Side-chain substitutions in a minibinder against a phosphate acetyl/butaryl transferase domain

The target was a phosphate acetyl/butaryl transferase domain-containing protein from Candidatus Saccharibacteria.

Target sequence: MKRIVFPEINHPYAQEAIKLAKQKFPDFEAIGADNLEHACAAVKAGVADSMIAGIDYTSRDVILAARDIIGVKNPRQLEKPTFSASFIFTKENKATPLGQSVFILGDAAACKHPSFDQLYDITLETHETATKYFKYLDNNSTDSALNNFLTPRIAMLSFSTLGSGGKDETISLTQTVVEKVRETHPEILIDGEMQLDAAINPRVGEKKAPNSPVAGYANILIVPDLNSGNILYKAMEQFGNFTAAGPILQGFNAPVSDLSRGSTVEDILAVIEAELALCNS

Starting binder sequence: GSYSSYSAEQAEKIIKLFLKSNDPDELIDAADALMEYAKKAPGKAKKIERYARKLRANMRENAAKSIALVNSGADFYLFLKKNGLFDARDS

Structure prediction before any mutation:
Amino acid sequence: MKRIVFPEINHPYAQEAIKLAKQKFPDFEAIGADNLEHACAAVKAGVADSMIAGIDYTSRDVILAARDIIGVKNPRQLEKPTFSASFIFTKENKATPLGQSVFILGDAAACKHPSFDQLYDITLETHETATKYFKYLDNNSTDSALNNFLTPRIAMLSFSTLGSGGKDETISLTQTVVEKVRETHPEILIDGEMQLDAAINPRVGEKKAPNSPVAGYANILIVPDLNSGNILYKAMEQFGNFTAAGPILQGFNAPVSDLSRGSTVEDILAVIEAELALCNS
Amino acid sequence: GSYSSYSAEQAEKIIKLFLKSNDPDELIDAADALMEYAKKAPGKAKKIERYARKLRANMRENAAKSIALVNSGADFYLFLKKNGLFDARDS
């Protein structure tokens, strides 16, 4: 039984999403707490496995409570620890020419202008989220998402593909992150800098990056800054008709999600599934 | 809590009585008694940790029944952390 604490459990939207989630996910259990502090402490104590909050609480309050009580992993022991957020995008039908219907986007909520250290950590944190979610899908889903490539493949997104954009500080930063990840984690499939169409469309990827193990097949998308992440996330949701589960907080010692104000019942349900995928990895 | 007048031995009796309960109010009483036990027998850290692990497991199994139980579990954890009697989950 996977237990998610909702400090806003009595909110009508939470109640409806929980009702639907109990019907859909037999190992799901919702628990309440009277505030963010108690909810976070319940996670830290192991009474709950994860937290979903932010219907009425601000993103700032949710993030500060999670940081202060649950804590940030900070495995590189940086003086300023990195945490980030991802969105998990799903679509019931074929979403790309290849038929990909699941993507993980990072960071779309936390780091406005990530430094090298932040972008490197965002990449690894998003890879961890994606790996757990893809394993969950492989074990539990019978929908078209299983027809997608569930091997993690990271594209570092840009306006440029492998130098086509010329000299630019964001291109250089992105290339340096790719090189560092390959050095420290040679098992990770990563490439960049790369335009979105080259990353997800096999025909474009073959043309623009023929030797890439990622181009055309990326399922993890890392953006260079918050503006590009926010714009892409909303375009996928509004134009692409993806369901967006997020923001999913990353770099914390337990799964935590911070809901947007205007989250629908369907959005909350998608976040519940994402958190369930993250609880037992 | 309600156990402040209890000796360590009296508090331990309450812990043992309710530690395996499925009733949220009894589990809350066990948590309050364990906090008092920890105040009065600080040298029993290994025993306190064993009780804390068992109590947490039972609180977890019954957490959906009561917000008061969840809040009690949170307060109990914060108390143990503040007093250096930390649960192994953080390791």

All structures and binding outcomes described here were predicted by computation, and none was measured.

The substitution A63I, made in the starting binder, was expected to reduce affinity sharply. Ala63, in the binder's third helix, had rested against Ile31 in a strand of the target, and with isoleucine in its place no reliable complex was predicted. Isoleucine is hydrophobic like its partner, but it is also larger and β-branched, so the site may have had room for little more than a methyl group. The starting binder remained the parent sequence.

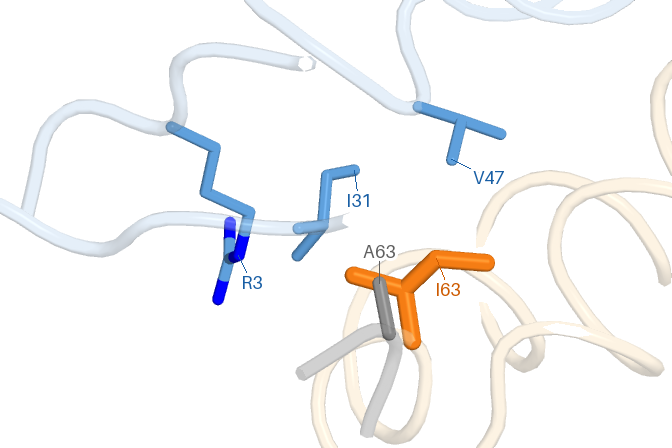
A63I is shown with the old side chain in gray, the new one in orange, and target residues Arg3, Ile31 and Val47 in blue. These views use one predicted model apiece and draw its polar contacts as dashes; the text follows the consensus of the predictions, so the two can differ.

A74N was computed to be strongly unfavorable. Ala74, in the binder's fourth helix, had lain against His38 and Ala41 of a target helix, whereas the variant could not be placed with confidence. Alanine suits a close approach between helices. Asparagine probably added unwanted bulk, along with an amide that is costly to bury without hydrogen-bonding partners.

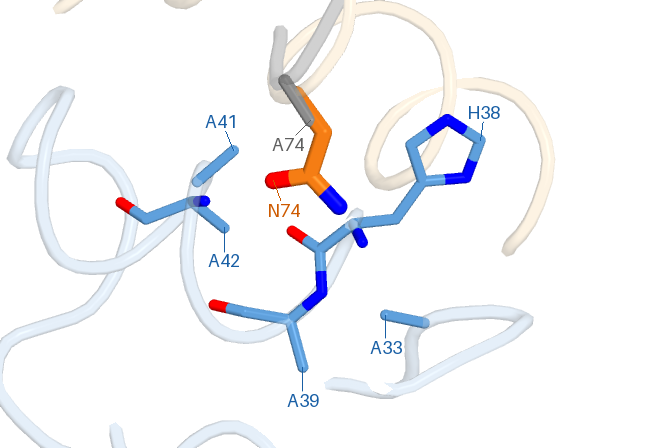
A74N is laid onto the parent's pose beside target residues His38, Ala41 and Ala42.

The D75L variant was a much poorer predicted binder than the parent sequence. Binder Asp75, also in the fourth helix, had formed a hydrogen bond with target His38. Leucine is similar in shape but cannot make that side-chain bond, which may explain why the variant had no well-defined binding mode.

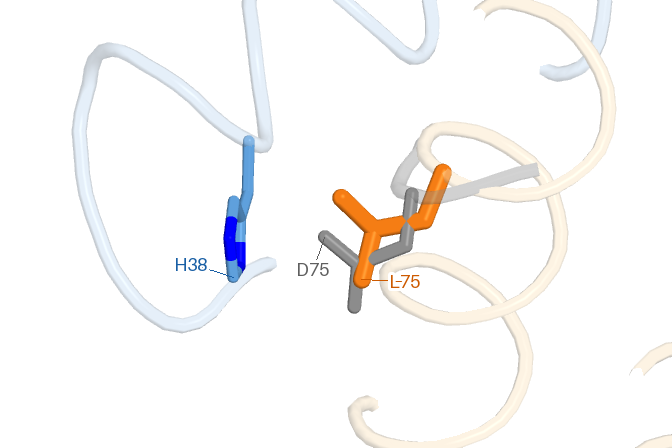
D75L is shown beside target His38.

A variant combining A63L, I67Y and G73V underperformed badly in silico. In the parent, binder Ala63 had met target Ile31, binder Ile67 had covered target Gly32 and Ala33, and binder Gly73 had just grazed target Ala45. All three side chains grew, and the model lost its definite orientation. Crowding was a plausible cause, although no single substitution could be blamed.

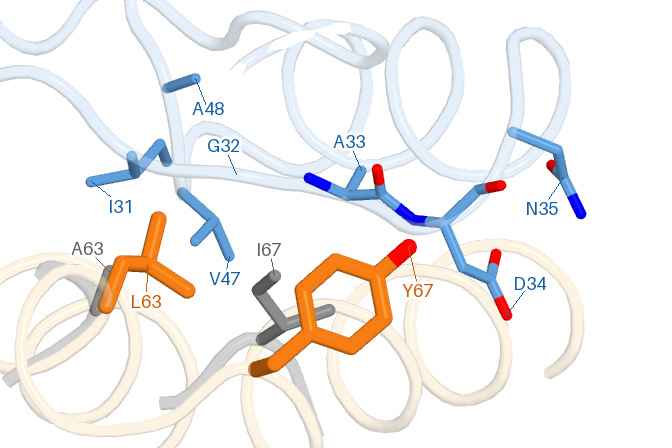
I67Y and A63L are laid onto the parent's pose near target Ile31, Gly32 and Ala33.

R89I left predicted affinity essentially unchanged. Arg89, in a loop near the binder's C-terminus, had leaned on target Gly46. Isoleucine made no consistent contact, while elsewhere binder Asn71 gained a hydrogen bond to target His38. The arginine side chain thus seemed dispensable in this background, but replacing it offered no advantage, and the parent sequence was kept.

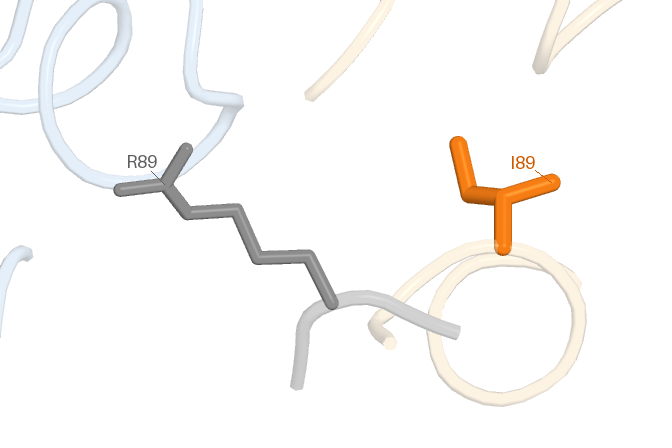
R89I is shown with the old binder laid onto the new pose and no target residue close enough to draw.

On its own, I67Y was inferior by the score. Ile67, in the binder's fourth helix, had lain across target Gly32 and Ala33, where very small residues leave the strand backbone accessible. The tyrosine variant gave no trustworthy complex, suggesting that a long aromatic side chain fitted this surface less well than a compact aliphatic one. The penalty was smaller than when A63L and G73V accompanied it, so one or both of those had probably done additional harm.

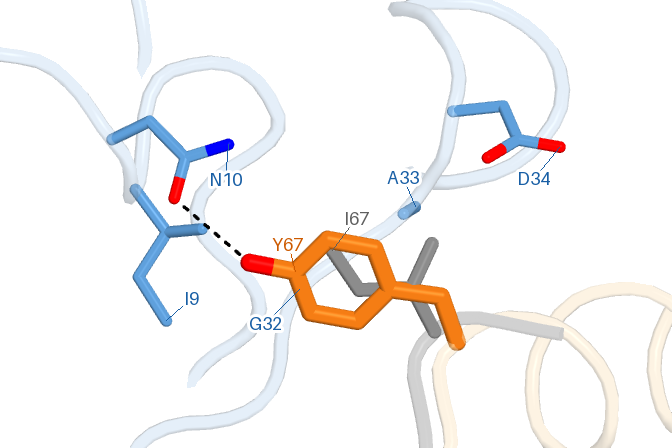
I67Y is shown with target Ile9, Asn10, Gly32, Ala33 and Asp34.

Together, R56Q, N71G and L78E were expected to reduce affinity. Binder Arg56 had touched target Ala45, and binder Leu78 had touched target Ala41. Binder Asn71 had hydrogen-bonded to both the backbone and the side chain of target Asp34 while resting on target His38. The variant's position on the target was uncertain. Glycine removed the amide and tends to weaken helices, while glutamate brought charge to a nonpolar contact, but the three effects could not be separated.

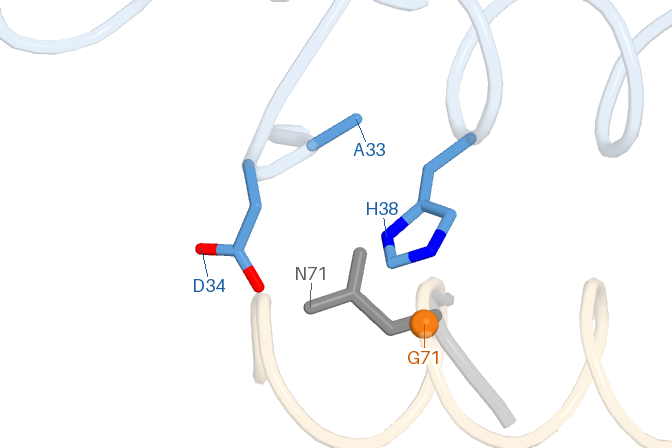
N71G is shown near target Ala33, Asp34 and His38.

The combination of R56V, A63N and I67L was computed to be highly unfavorable. The original binder residues had contacted target Ala45, Ile31 and the Gly32–Ala33 segment, respectively, and no dependable arrangement emerged without them. Asparagine at position 63 would put a larger, polar group against a hydrophobic partner. That fitted the idea of a tight site, though either of the other substitutions could have contributed.

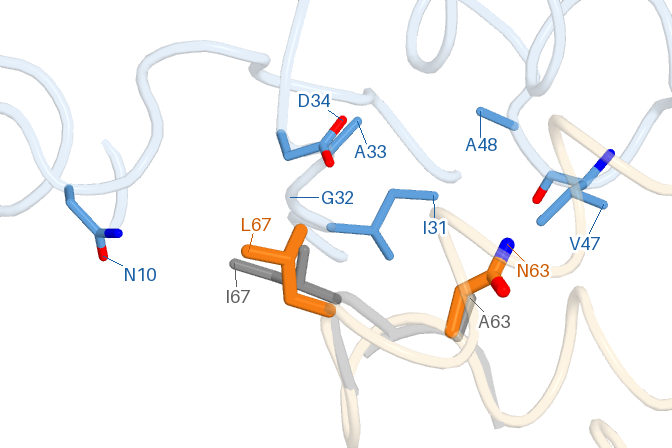
I67L and A63N are superimposed on the parent's pose near target Ile31, Gly32 and Ala33.

A variant carrying R60E, A64E and N71G was a far poorer predicted binder. Arg60, in the binder's third helix, had formed a salt bridge with target Asp49, hydrogen-bonded to the backbone of target Gly46, and lain against target Arg3 and Val47. Binder Ala64 had sat against target Glu29. The substitutions would therefore bring negative charge toward two acidic target residues while removing the hydrogen bonds of binder Asn71. Any of these changes might account for the lack of a convincing complex.

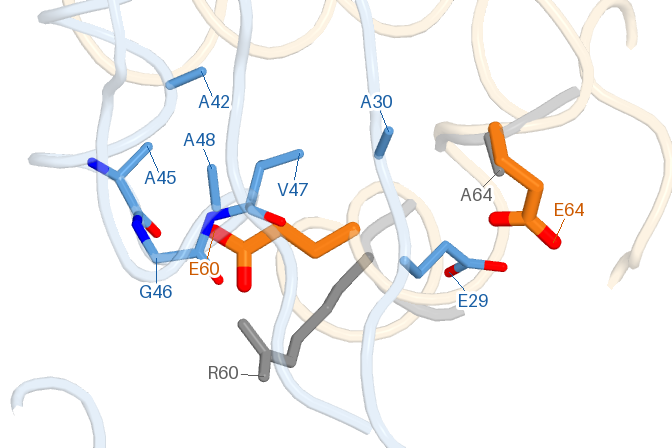
R60E and A64E are laid onto the parent's pose near target Glu29, Gly46 and Val47.

With R60W, A63Y and K81I, the binder was markedly inferior by the score. Binder Lys81 had made no lasting contact with the target, so the other two substitutions were the likelier reasons that the variant could not be reliably positioned. Tryptophan could not replace the salt bridge to target Asp49, and tyrosine would need much more space beside target Ile31 than alanine had.

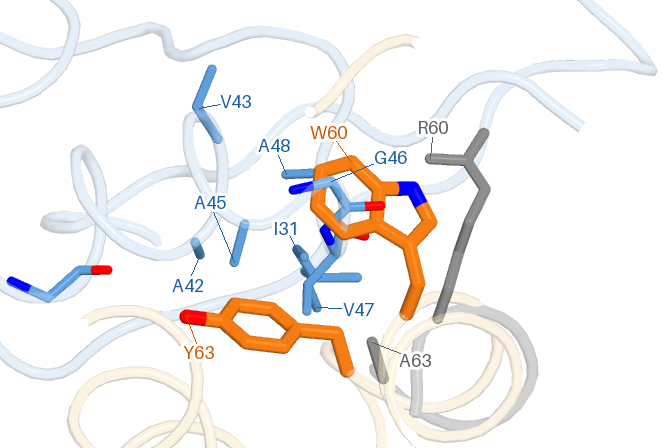
R60W and A63Y are superimposed on the parent's pose near target Ile31, Gly46 and Val47.

A variant combining S2D, F79A and F86D outperformed the parent sequence in silico. Of the three original binder residues, only Phe86, in a loop, had even brushed the target, at Lys44, and none of the replacements made a persistent contact. The contacts therefore did not explain the gain. Removing two aromatic groups or adding negative charge may have helped indirectly. All three substitutions were carried forward in the new parent sequence.

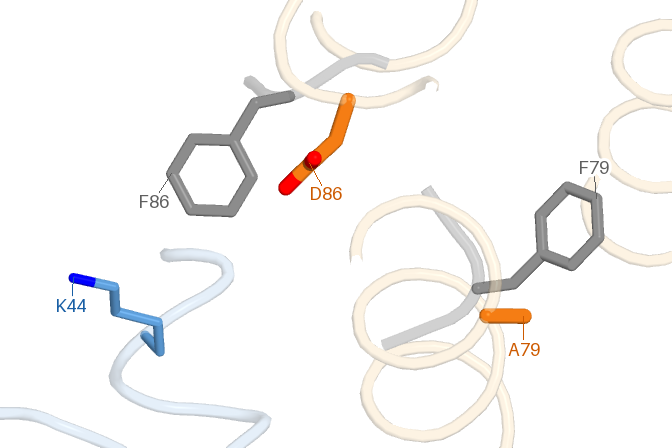
F86D and F79A are shown with target Lys44.

In that background, M59F, R60L and A64L were expected to reduce affinity greatly. Binder Met59 had only skimmed target Val47, and binder Ala64 had contacted target Glu29. Binder Arg60 had paired with target Asp49 and hydrogen-bonded to the backbones of target Met1 and Gly46. No clear binding mode was found for the variant. Leucine can mimic the nonpolar stem of arginine but not its charged tip, and the added bulk at positions 59 and 64 may have compounded that loss.

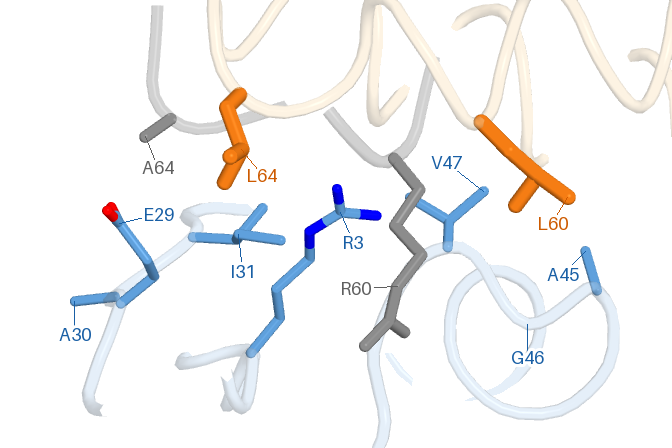
R60L and A64L are shown near target Arg3, Glu29, Gly46 and Val47.

D87V was computed to be favorable. Asp87, in the binder's C-terminal loop, had no regular partner on the target, and valine made only glancing contact with target Ala45. More changed around it: binder Ala88 settled against target Lys44, the backbone of binder Arg89 hydrogen-bonded to the backbone of that lysine, and binder Arg56 gained contact with target Gly46. Exchanging a carboxylate for a nonpolar group may have let the loop lie closer to the target. Val87 was retained in the parent sequence.

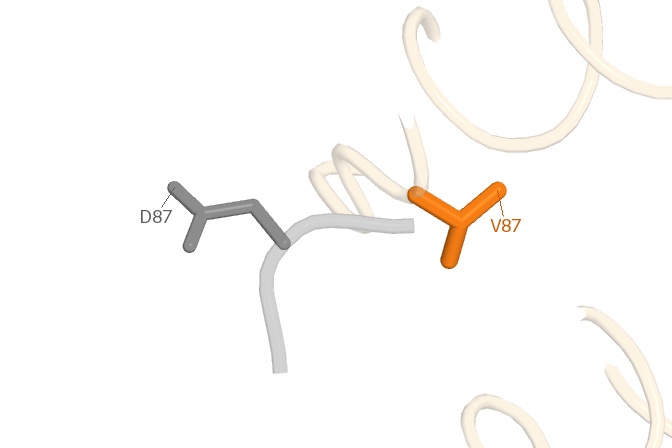
D87V is shown with the old binder laid onto the new pose and no target residue near enough to draw.

The variant bearing A64H, V70Y and Y77I underperformed its parent by a wide margin in silico. Binder Ala64 had faced target Glu29, binder Val70 had fitted against target Ile31 and Gly32, and binder Tyr77 had covered target Lys44 and Ala45. The resulting complex was too uncertain to interpret. Two rings may have crowded the target strand, or isoleucine may have lacked the reach of tyrosine across the target helix.

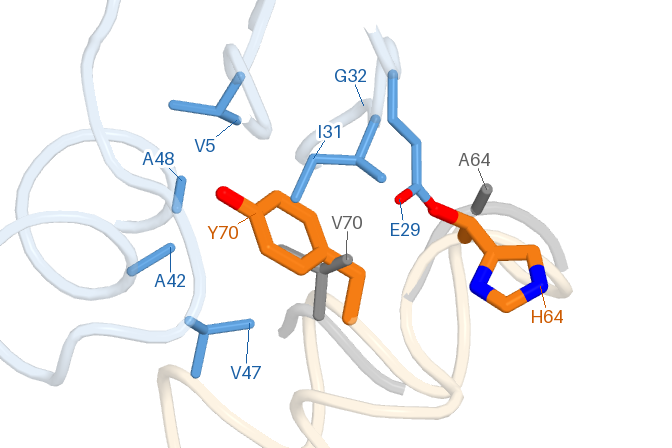
V70Y and A64H are shown near target Glu29, Ile31 and Gly32.

N71W gave a much poorer predicted binder. In the parent, binder Asn71 had hydrogen-bonded to target His38 and to both the backbone and side chain of target Asp34. Tryptophan could not reproduce this compact network, and no credible pose was obtained. Because an earlier variant containing N71G had suffered less, albeit in a different background, the bulk of the indole probably mattered along with the lost bonds.

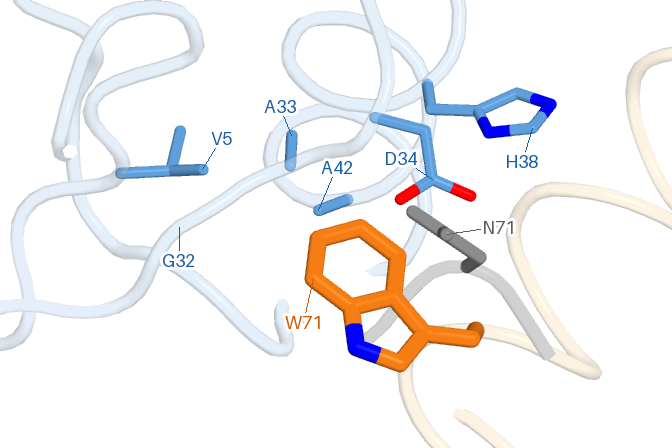
N71W is shown near target Ala33, Asp34 and His38.

R56F was expected to enhance affinity substantially. Arg56, in the binder's third helix, had hydrogen-bonded to the backbone of target Ala45 and touched target Gly46. Phenylalanine instead lay against target Ala45 and Val47, a nonpolar patch that apparently suited an aromatic ring better than a charged group. Binder Tyr77 also gained contact with target Ala41 as binder Ala74 lost it, and binder Asn71 gave up its hydrogen bond to the side chain of target Asp34. Glutamine and valine had been tried at position 56 only alongside other substitutions, so their own effects remained unknown. The R56F variant became the parent sequence.

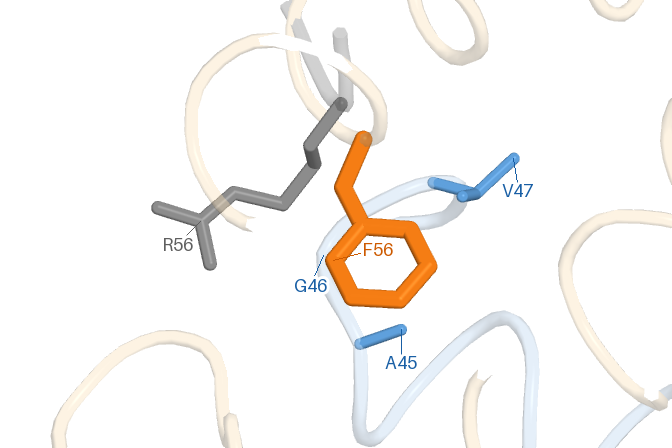
R56F is shown with target Ala45, Gly46 and Val47.

R60H was inferior to this parent by the score. Histidine kept the hydrogen bond from the binder backbone to target Arg3 and the contact with target Val47, but lost the salt bridge to target Asp49 and the hydrogen bond to the backbone of target Met1. Binder Glu61 traded its salt bridge with target Arg3 for a backbone hydrogen bond, and binder Met59 and Tyr77 parted from target Val47 and Ala41, respectively. New contacts from binder Ile67 to target Ile9 and from binder Asn71 to target Asp34 did not compensate. The length and charge of arginine thus appeared valuable despite the like charge of target Arg3 nearby, and Arg60 was kept.

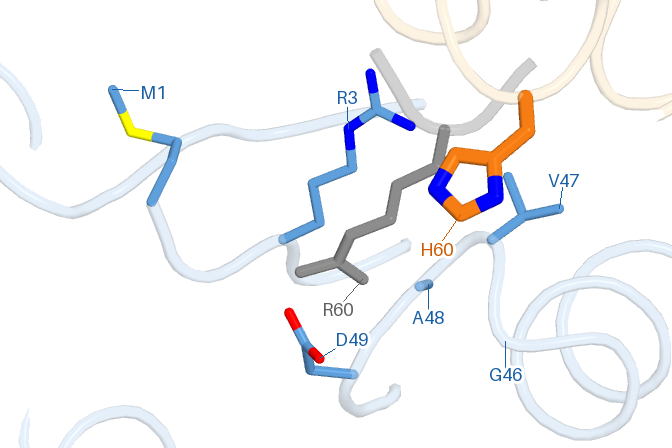
R60H is shown near target Met1, Arg3, Val47 and Asp49.

The best design overall carried S2D, R56F, F79A, F86D and D87V. It was a far better predicted binder than the starting sequence, and its interface was modelled with confidence.

Final binder sequence: GDYSSYSAEQAEKIIKLFLKSNDPDELIDAADALMEYAKKAPGKAKKIERYARKLFANMRENAAKSIALVNSGADFYLALKKNGLDVARDS

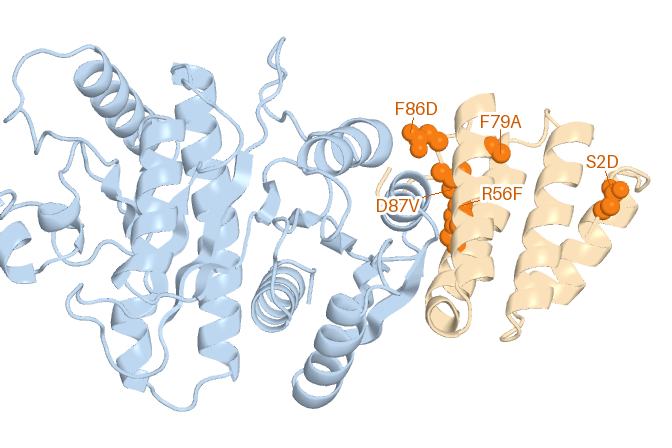
The whole final complex is shown with the target in pale blue, the binder in pale orange, and side chains that differ from the start as orange spheres.

Against this target, the predictions favored a close fit by the binder's third and fourth helices, secured by a few polar side chains. In the third helix, they favored an aromatic ring at position 56 over target Ala45 and Val47, arginine at 60 to reach target Asp49, and a small residue at 63 against target Ile31. The best design also kept binder Glu61 paired with target Arg3 and binder Ala64 beside target Glu29, although neither was tested alone.

In the fourth helix, the predictions favored isoleucine at 67 over target Gly32 and Ala33, alanine at 74, asparagine at 71 to hydrogen-bond with target Asp34 and His38, and aspartate at 75 to engage the same histidine. Binder Val70, Tyr77 and Leu78 supplied the surrounding nonpolar contacts, and valine was preferred to aspartate at 87, in the loop that met target Lys44. The changes to avoid, by these predictions, were added bulk at binder positions 63, 67, 71 and 74 and loss of the charged, hydrogen-bonding side chains at 60 and 75.